The binding site on this bacterial BolA family transcriptional regulator posed a mixed chemical problem. Nonpolar side chains on a helical surface lay beside a strand with available backbone groups and loops bearing acidic residues, so a binder had to cover greasy surface while accommodating its polar neighbors.

The target sequence was: MAVSLQFVKECIEKSLPGSQVSVRDLVGDGDHLEALVVSEAFEGKGLLEQHKMVFNALGETMKADLHALKLKTYSPSQWEKTKQS

The starting design, a 94-residue minibinder, was: SKSIKELQNEAEELINEMAAQPSSFARQQAALQRDLLKAQRAMPSARLKRNAAENMLNLATIPEVMREFRGKSRTIRRIMRRMIRVIREMIRVL

Backbone model:
Amino acid sequence: MAVSLQFVKECIEKSLPGSQVSVRDLVGDGDHLEALVVSEAFEGKGLLEQHKMVFNALGETMKADLHALKLKTYSPSQWEKTKQS
Amino acid sequence: SKSIKELQNEAEELINEMAAQPSSFARQQAALQRDLLKAQRAMPSARLKRNAAENMLNLATIPEVMREFRGKSRTIRRIMRRMIRVIREMIRVL
């Protein structure tokens, strides 16, 4: 069963309410995805904890049909800093 | 060359070595890698195991993670390099 980009996005949003989530298909095969997640829940959290929170949000998806997922995670403060370049 | 099972066992040993290090950052990496390895072992196909290995590699090679490990002890850096090598080999054989 192929997991849609929207399904991945909604799983993350459901577990991390109010987060900005963008999911794209890196190579067009539906199997190599990238998720960008900006969430207030990440404030004060180190990068590895931020990634853990996303993997936890996807737990059922990972148990059923694991996709390759590259993560980019930011707190709102961290995200604001990326705009200063 | 090594089988996927042998590579998984090598990765588990390296994860355990990393988990034993005095650095909390190293222990956090190890804990996440252990979760990903557990998921990989449960996957029913080579394609799904390869995808799991790609997730393990992505987690180990995030630029911010790599910068943190450059500042760690020689022992921690060596474990990390060996882990990355094993994970890359998983991707190659799957």

All structures and effects on binding described here came from computation, not measurement.

Initially, binder helix 2 rested on target L48 and K52, while helix 3 ran along target residues 65 to 70 and reached D31 and H32. Each mutant was made by editing the current lead, the best binder so far, and its edits were carried forward only if it became the lead.

## Mutant 1: positions 36 and 55

The edits were L to V at position 36, which grazed target F55, and N to Y at position 55, which hydrogen-bonded to the target backbone at H67 and L69. Predicted binding was reduced. Both new side chains lay against target F55, and tyrosine also reached L69 and L71, perhaps too little to repay the lost hydrogen bonds.

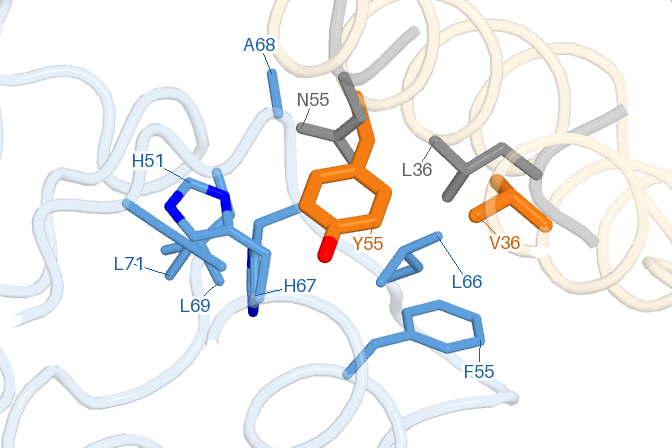
The edits at positions 36 and 55 near target F55, H67 and L69, with old side chains gray, new ones orange and target residues blue. The close-ups each come from a single predicted structure, whose polar contacts are dashed; some don't hold up in repeat predictions, and the text doesn't count them.

## Mutant 2: positions 55 and 62

N to T at position 55 altered the same backbone-binding residue, while I to D at position 62 replaced a loop residue resting on target H51. The pair was computed to be favorable and became the current lead. Threonine kept both backbone bonds, and aspartate made little contact. Binder D35 gained a salt bridge to target K52, binder N58 a bond to the target L69 backbone, and binder L59 a contact with target L71. The interface may have settled more closely, though neither edit could be credited alone.

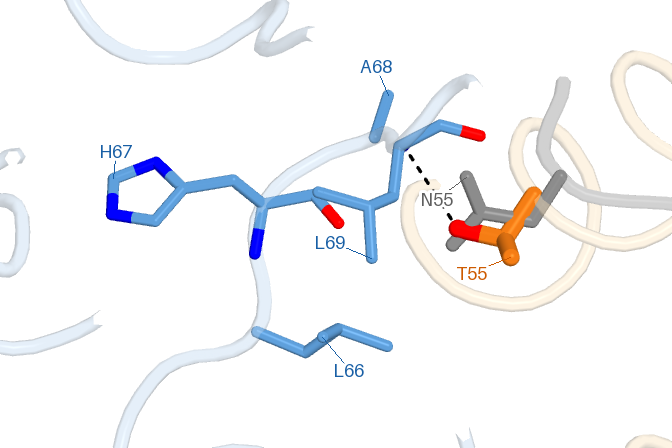
N to T at position 55, beside target H67 and L69.

## Mutant 3: positions 36 and 51

L to F at position 36, against target F55, accompanied N to H at position 51, which hydrogen-bonded to target D31 and the L66 backbone. This was a far poorer predicted binder. Phenylalanine still met target F55, but histidine merely leaned on target H67, so the missing bonds were a plausible cause.

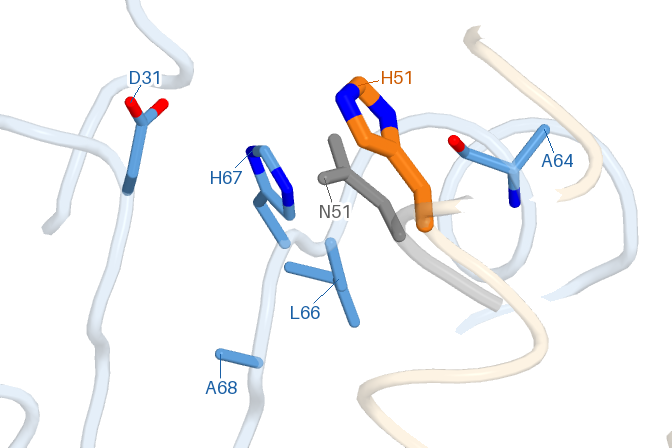
N to H at position 51, near target D31, L66 and H67.

## Mutant 4: position 64

E to W at position 64 enlarged a residue that only brushed target L47. The edit was predicted to diminish binding. Tryptophan covered that leucine, but the salt bridge to target K52 and binder L59's contact with target L71 disappeared, apparently outweighing the local gain.

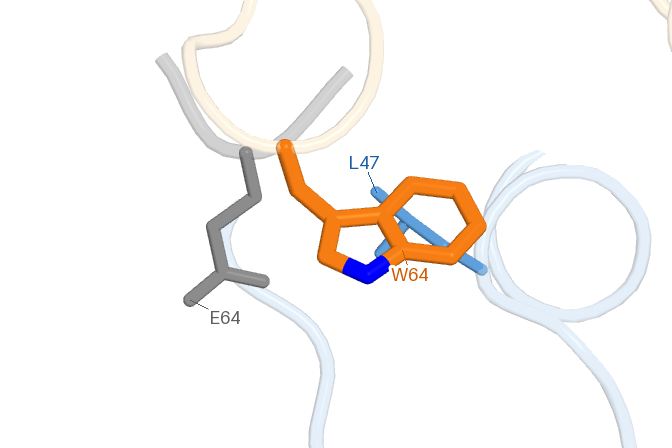
E to W at position 64, beside target L47.

## Mutant 5: positions 28 and 55

This mutant combined Q to E at position 28, against target L48, with T to M at position 55, which bonded to the target backbone. It was far inferior by the score. No reliable binding arrangement emerged, leaving the cause uncertain, although a charge beside leucine could have been costly.

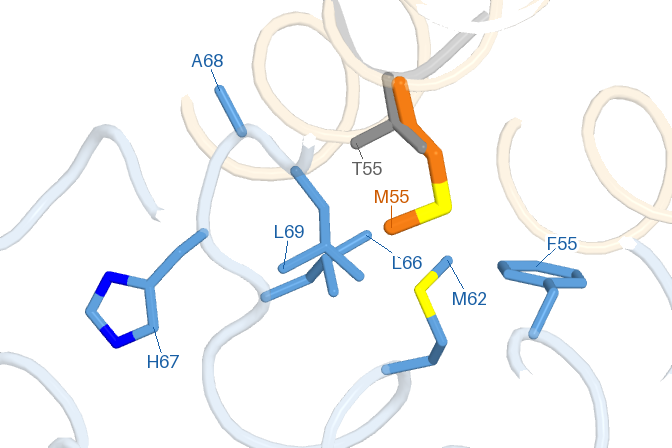
T to M at position 55, overlaid on the earlier design's pose near target F55, H67 and L69.

## Mutant 6: positions 28 and 64

Q to F at position 28 and E to M at position 64 replaced polar residues that touched target L48 and skimmed target L47, respectively. Predicted binding was greatly reduced. The complex could not be modelled with confidence, so contacts offered no explanation.

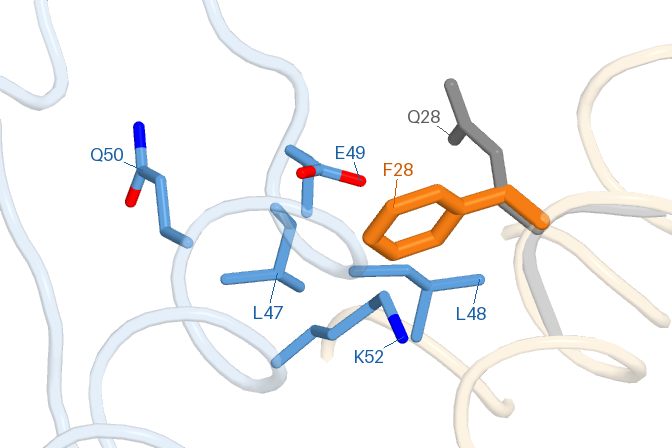
Q to F at position 28, overlaid on the earlier design's pose near target L48 and K52.

## Mutant 7: position 51

The sole edit, N to V at position 51, replaced the hydrogen-bond partner of target D31 and L66. It was computed to be strongly unfavorable. Valine nestled against target L66, H67 and A68, but its side chain could form no hydrogen bonds, suggesting that packing alone was insufficient here.

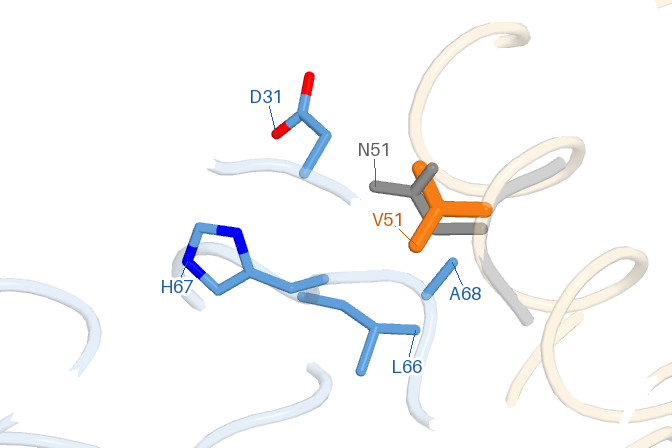
N to V at position 51, among target D31, L66, H67 and A68.

## Mutant 8: positions 35 and 65

D to T at position 35 changed the salt-bridge partner of target K52, and V to S at position 65 changed a residue lying on target L47. Together they were predicted to diminish binding sharply. The binder had no dependable placement, possibly because a charge pair and a nonpolar contact were removed together.

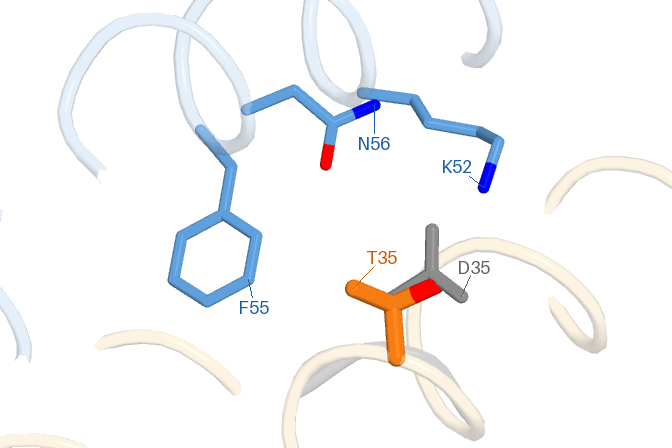
D to T at position 35, overlaid on the earlier design's pose near target K52 and F55.

## Mutant 9: position 59

L to H at position 59 replaced a leucine seated against target L71. The result was a much poorer predicted binder. Histidine instead hydrogen-bonded to target H51, which apparently did not compensate for losing a nonpolar side chain.

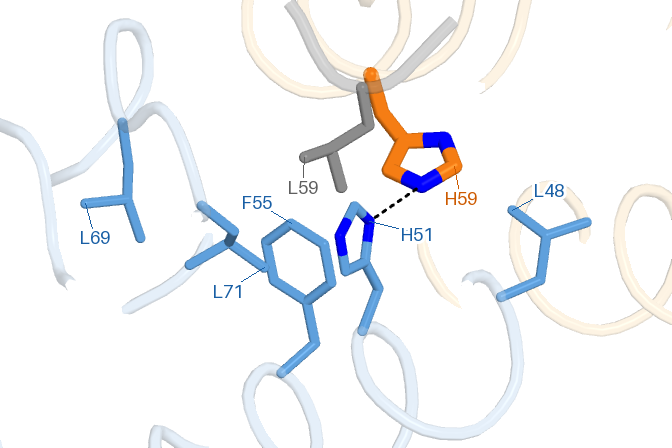
L to H at position 59, near target H51 and L71.

## Mutant 10: positions 58 and 62

N to V at position 58, which bonded to the target L69 backbone, came with D to N at position 62, which had only glancing contacts. The combination was computed to be highly unfavorable. Valine touched only target K70, and binder N51 lost its bond to target D31. These losses may have outweighed new backbone bonds to target L71 and A68.

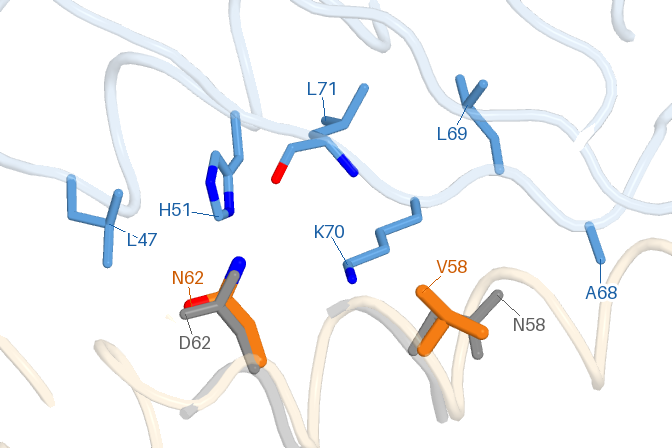
N to V at position 58 and D to N at position 62, near target L69, K70 and L71.

## Mutant 11: positions 29 and 55

The edits were Q to F at position 29, at the fringe of target L48, and T to M at position 55, which bonded to the target backbone. Predicted binding was essentially unchanged. Phenylalanine stayed peripheral, while methionine spread across target F55, L66, A68 and L69. Added packing may have balanced the loss of backbone bonds and the salt bridge to target K52.

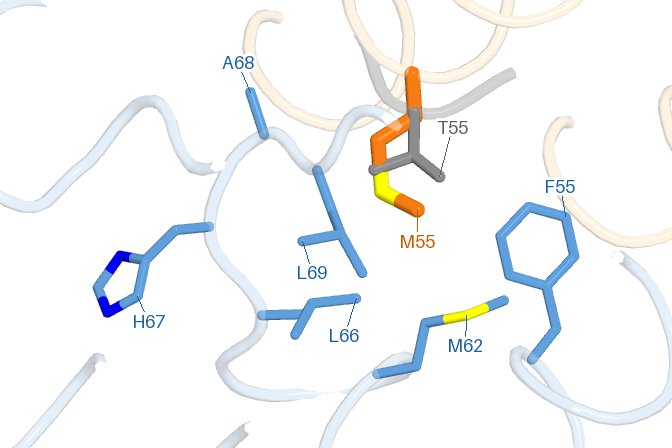
T to M at position 55, among target F55, L66, A68 and L69.

## Mutant 12: positions 13 and 58

E to A at position 13, which had no steady target contact, joined N to Y at position 58, which bonded to target L69 and touched K70. This mutant was superior by the score and became the current lead. Tyrosine gave up the backbone bond but covered target L26, A68, L69 and K70. That broader packing was the likelier cause, although the alanine, still out of contact, was never tested separately.

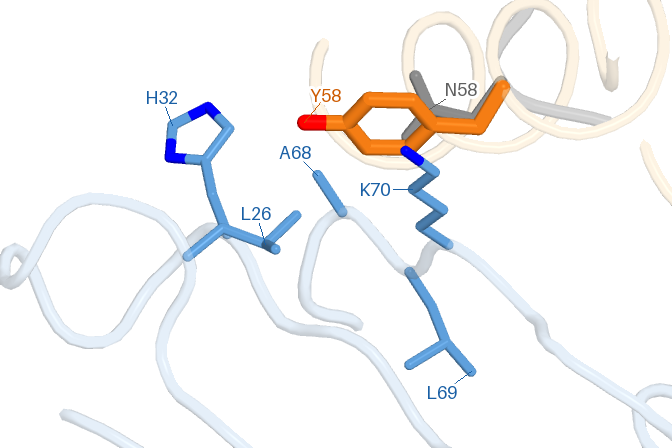
N to Y at position 58, near target L26, A68, L69 and K70.

## Mutant 13: positions 25 and 58

F to V at position 25 and Y to Q at position 58 removed aromatic rings that had covered target L48 and the patch around target K70, respectively. Predicted binding was severely reduced. No trustworthy pose was found, so lost aromatic packing remained only a possible reason.

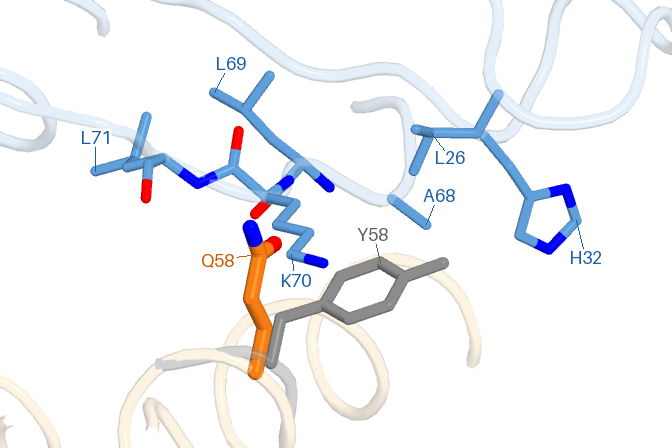
Y to Q at position 58, overlaid on the earlier design's pose near target L26, A68 and K70.

## Mutant 14: position 29

Q to F at position 29, still at the fringe of target L48, was now made alone. It was predicted to boost binding, and this mutant became the current lead. The ring itself scarcely reached the target. However, binder L32 gained contact with target L48 and binder T55 with target F55, while the salt bridge to target K52 was lost. The benefit may therefore have been indirect.

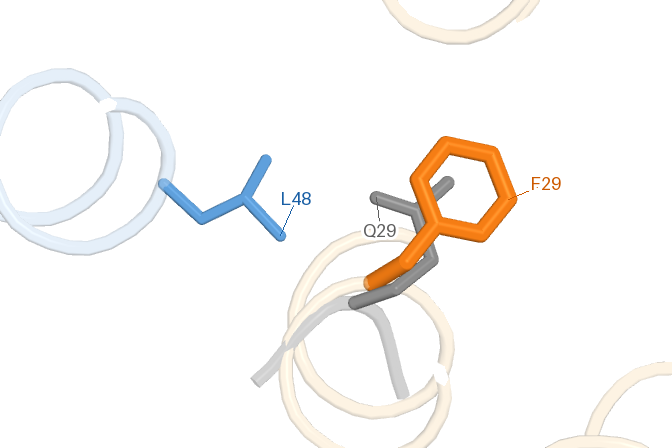
Q to F at position 29, beside target L48.

## Mutant 15: position 54

E to T at position 54 shortened the hydrogen-bond partner of target H32. Predicted binding stayed about the same. Threonine met target A68 instead, and binder Y58 regained contact with target L26, perhaps offsetting the lost bond.

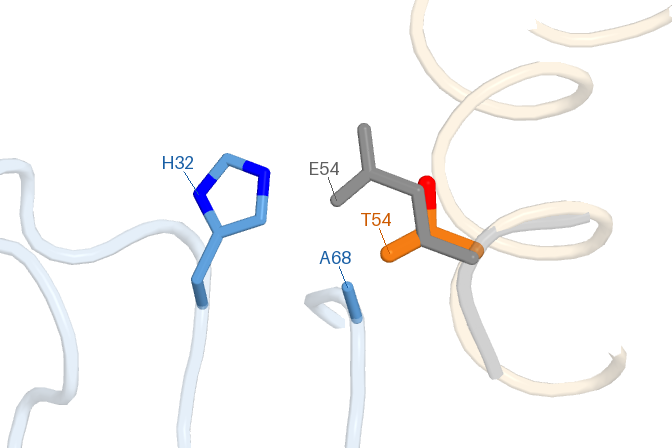
E to T at position 54, near target H32 and A68.

## Mutant 16: positions 51 and 65

N to H at position 51, which bonded to target D31, was paired with V to I at position 65, which skimmed target L47 and L48. The pair was computed to be roughly neutral. Unlike in mutant 3, histidine bonded to the target L66 backbone, while isoleucine sat more firmly on both leucines. Either could have made up for the missing bond to target D31.

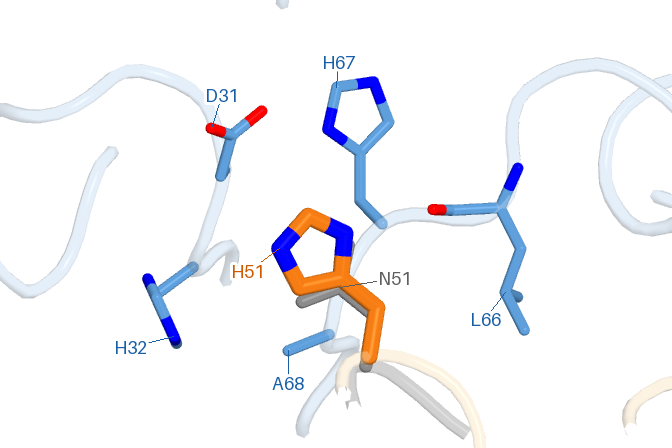
N to H at position 51, near target D31, L66 and H67.

## Mutant 17: positions 55 and 58

T to M at position 55, which touched target F55 and bonded to the L69 backbone, accompanied Y to N at position 58, which covered target A68 through K70. The mutant was inferior by the score. Methionine packed widely, reaching target M62, but asparagine hardly engaged the strand. Losing both the ring and threonine's bond probably cost more than methionine supplied.

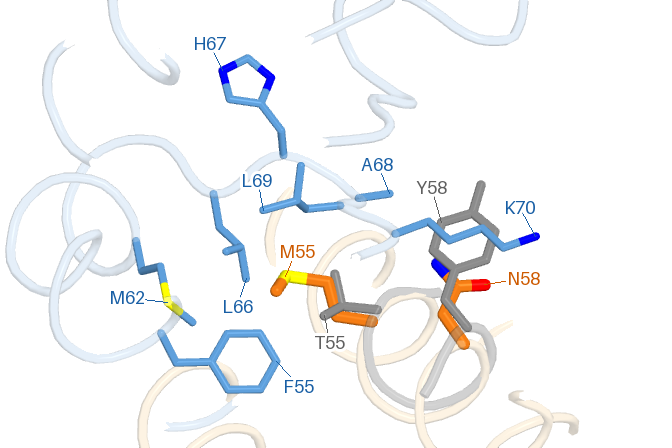
T to M at position 55 and Y to N at position 58, near target F55, M62, L69 and K70.

## What the predictions favored

The best design was mutant 14, a far better predicted binder than the start. It carried A13, F29, T55, Y58 and D62, giving the sequence: SKSIKELQNEAEALINEMAAQPSSFARQFAALQRDLLKAQRAMPSARLKRNAAETMLYLATDPEVMREFRGKSRTIRRIMRRMIRVIREMIRVL

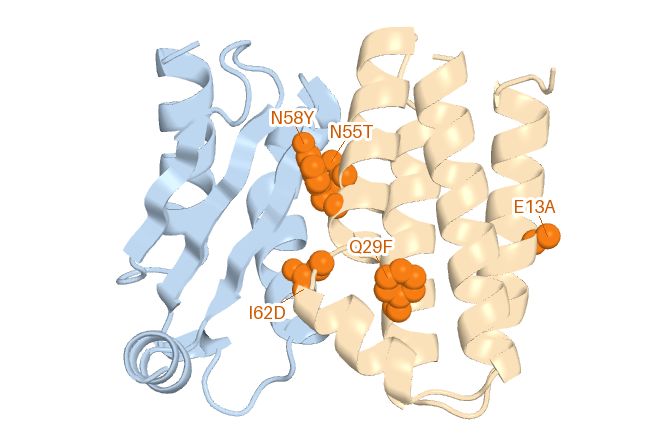
The final complex, with the target pale blue, the binder pale orange and side chains that differ from the start as orange spheres.

Two binder helices carried the modelled interface. On helix 2, F25, Q28, L32 and L36 formed an uncharged, mostly nonpolar face against target L48, K52 and F55, and phenylalanine was favored at neighboring position 29. On helix 3, R47 supplied a positive charge for target D31. The predictions there favored a hydrogen-bonding side chain at position 51, a small polar threonine at 55 to meet the strand backbone, an aromatic ring at 58 over target A68 through K70, and leucine over histidine at 59. Position 54 accepted either glutamate or threonine.

The predictions disfavored trading position 51's hydrogen bonds for packing alone, or placing tryptophan at peripheral position 64. No mutant with a large side chain at 55 surpassed its lead, and those altering binder F25 or Q28 fared badly, though always alongside another edit. Overall, a new contact was worth having only if it outweighed what the rest of the interface gave up.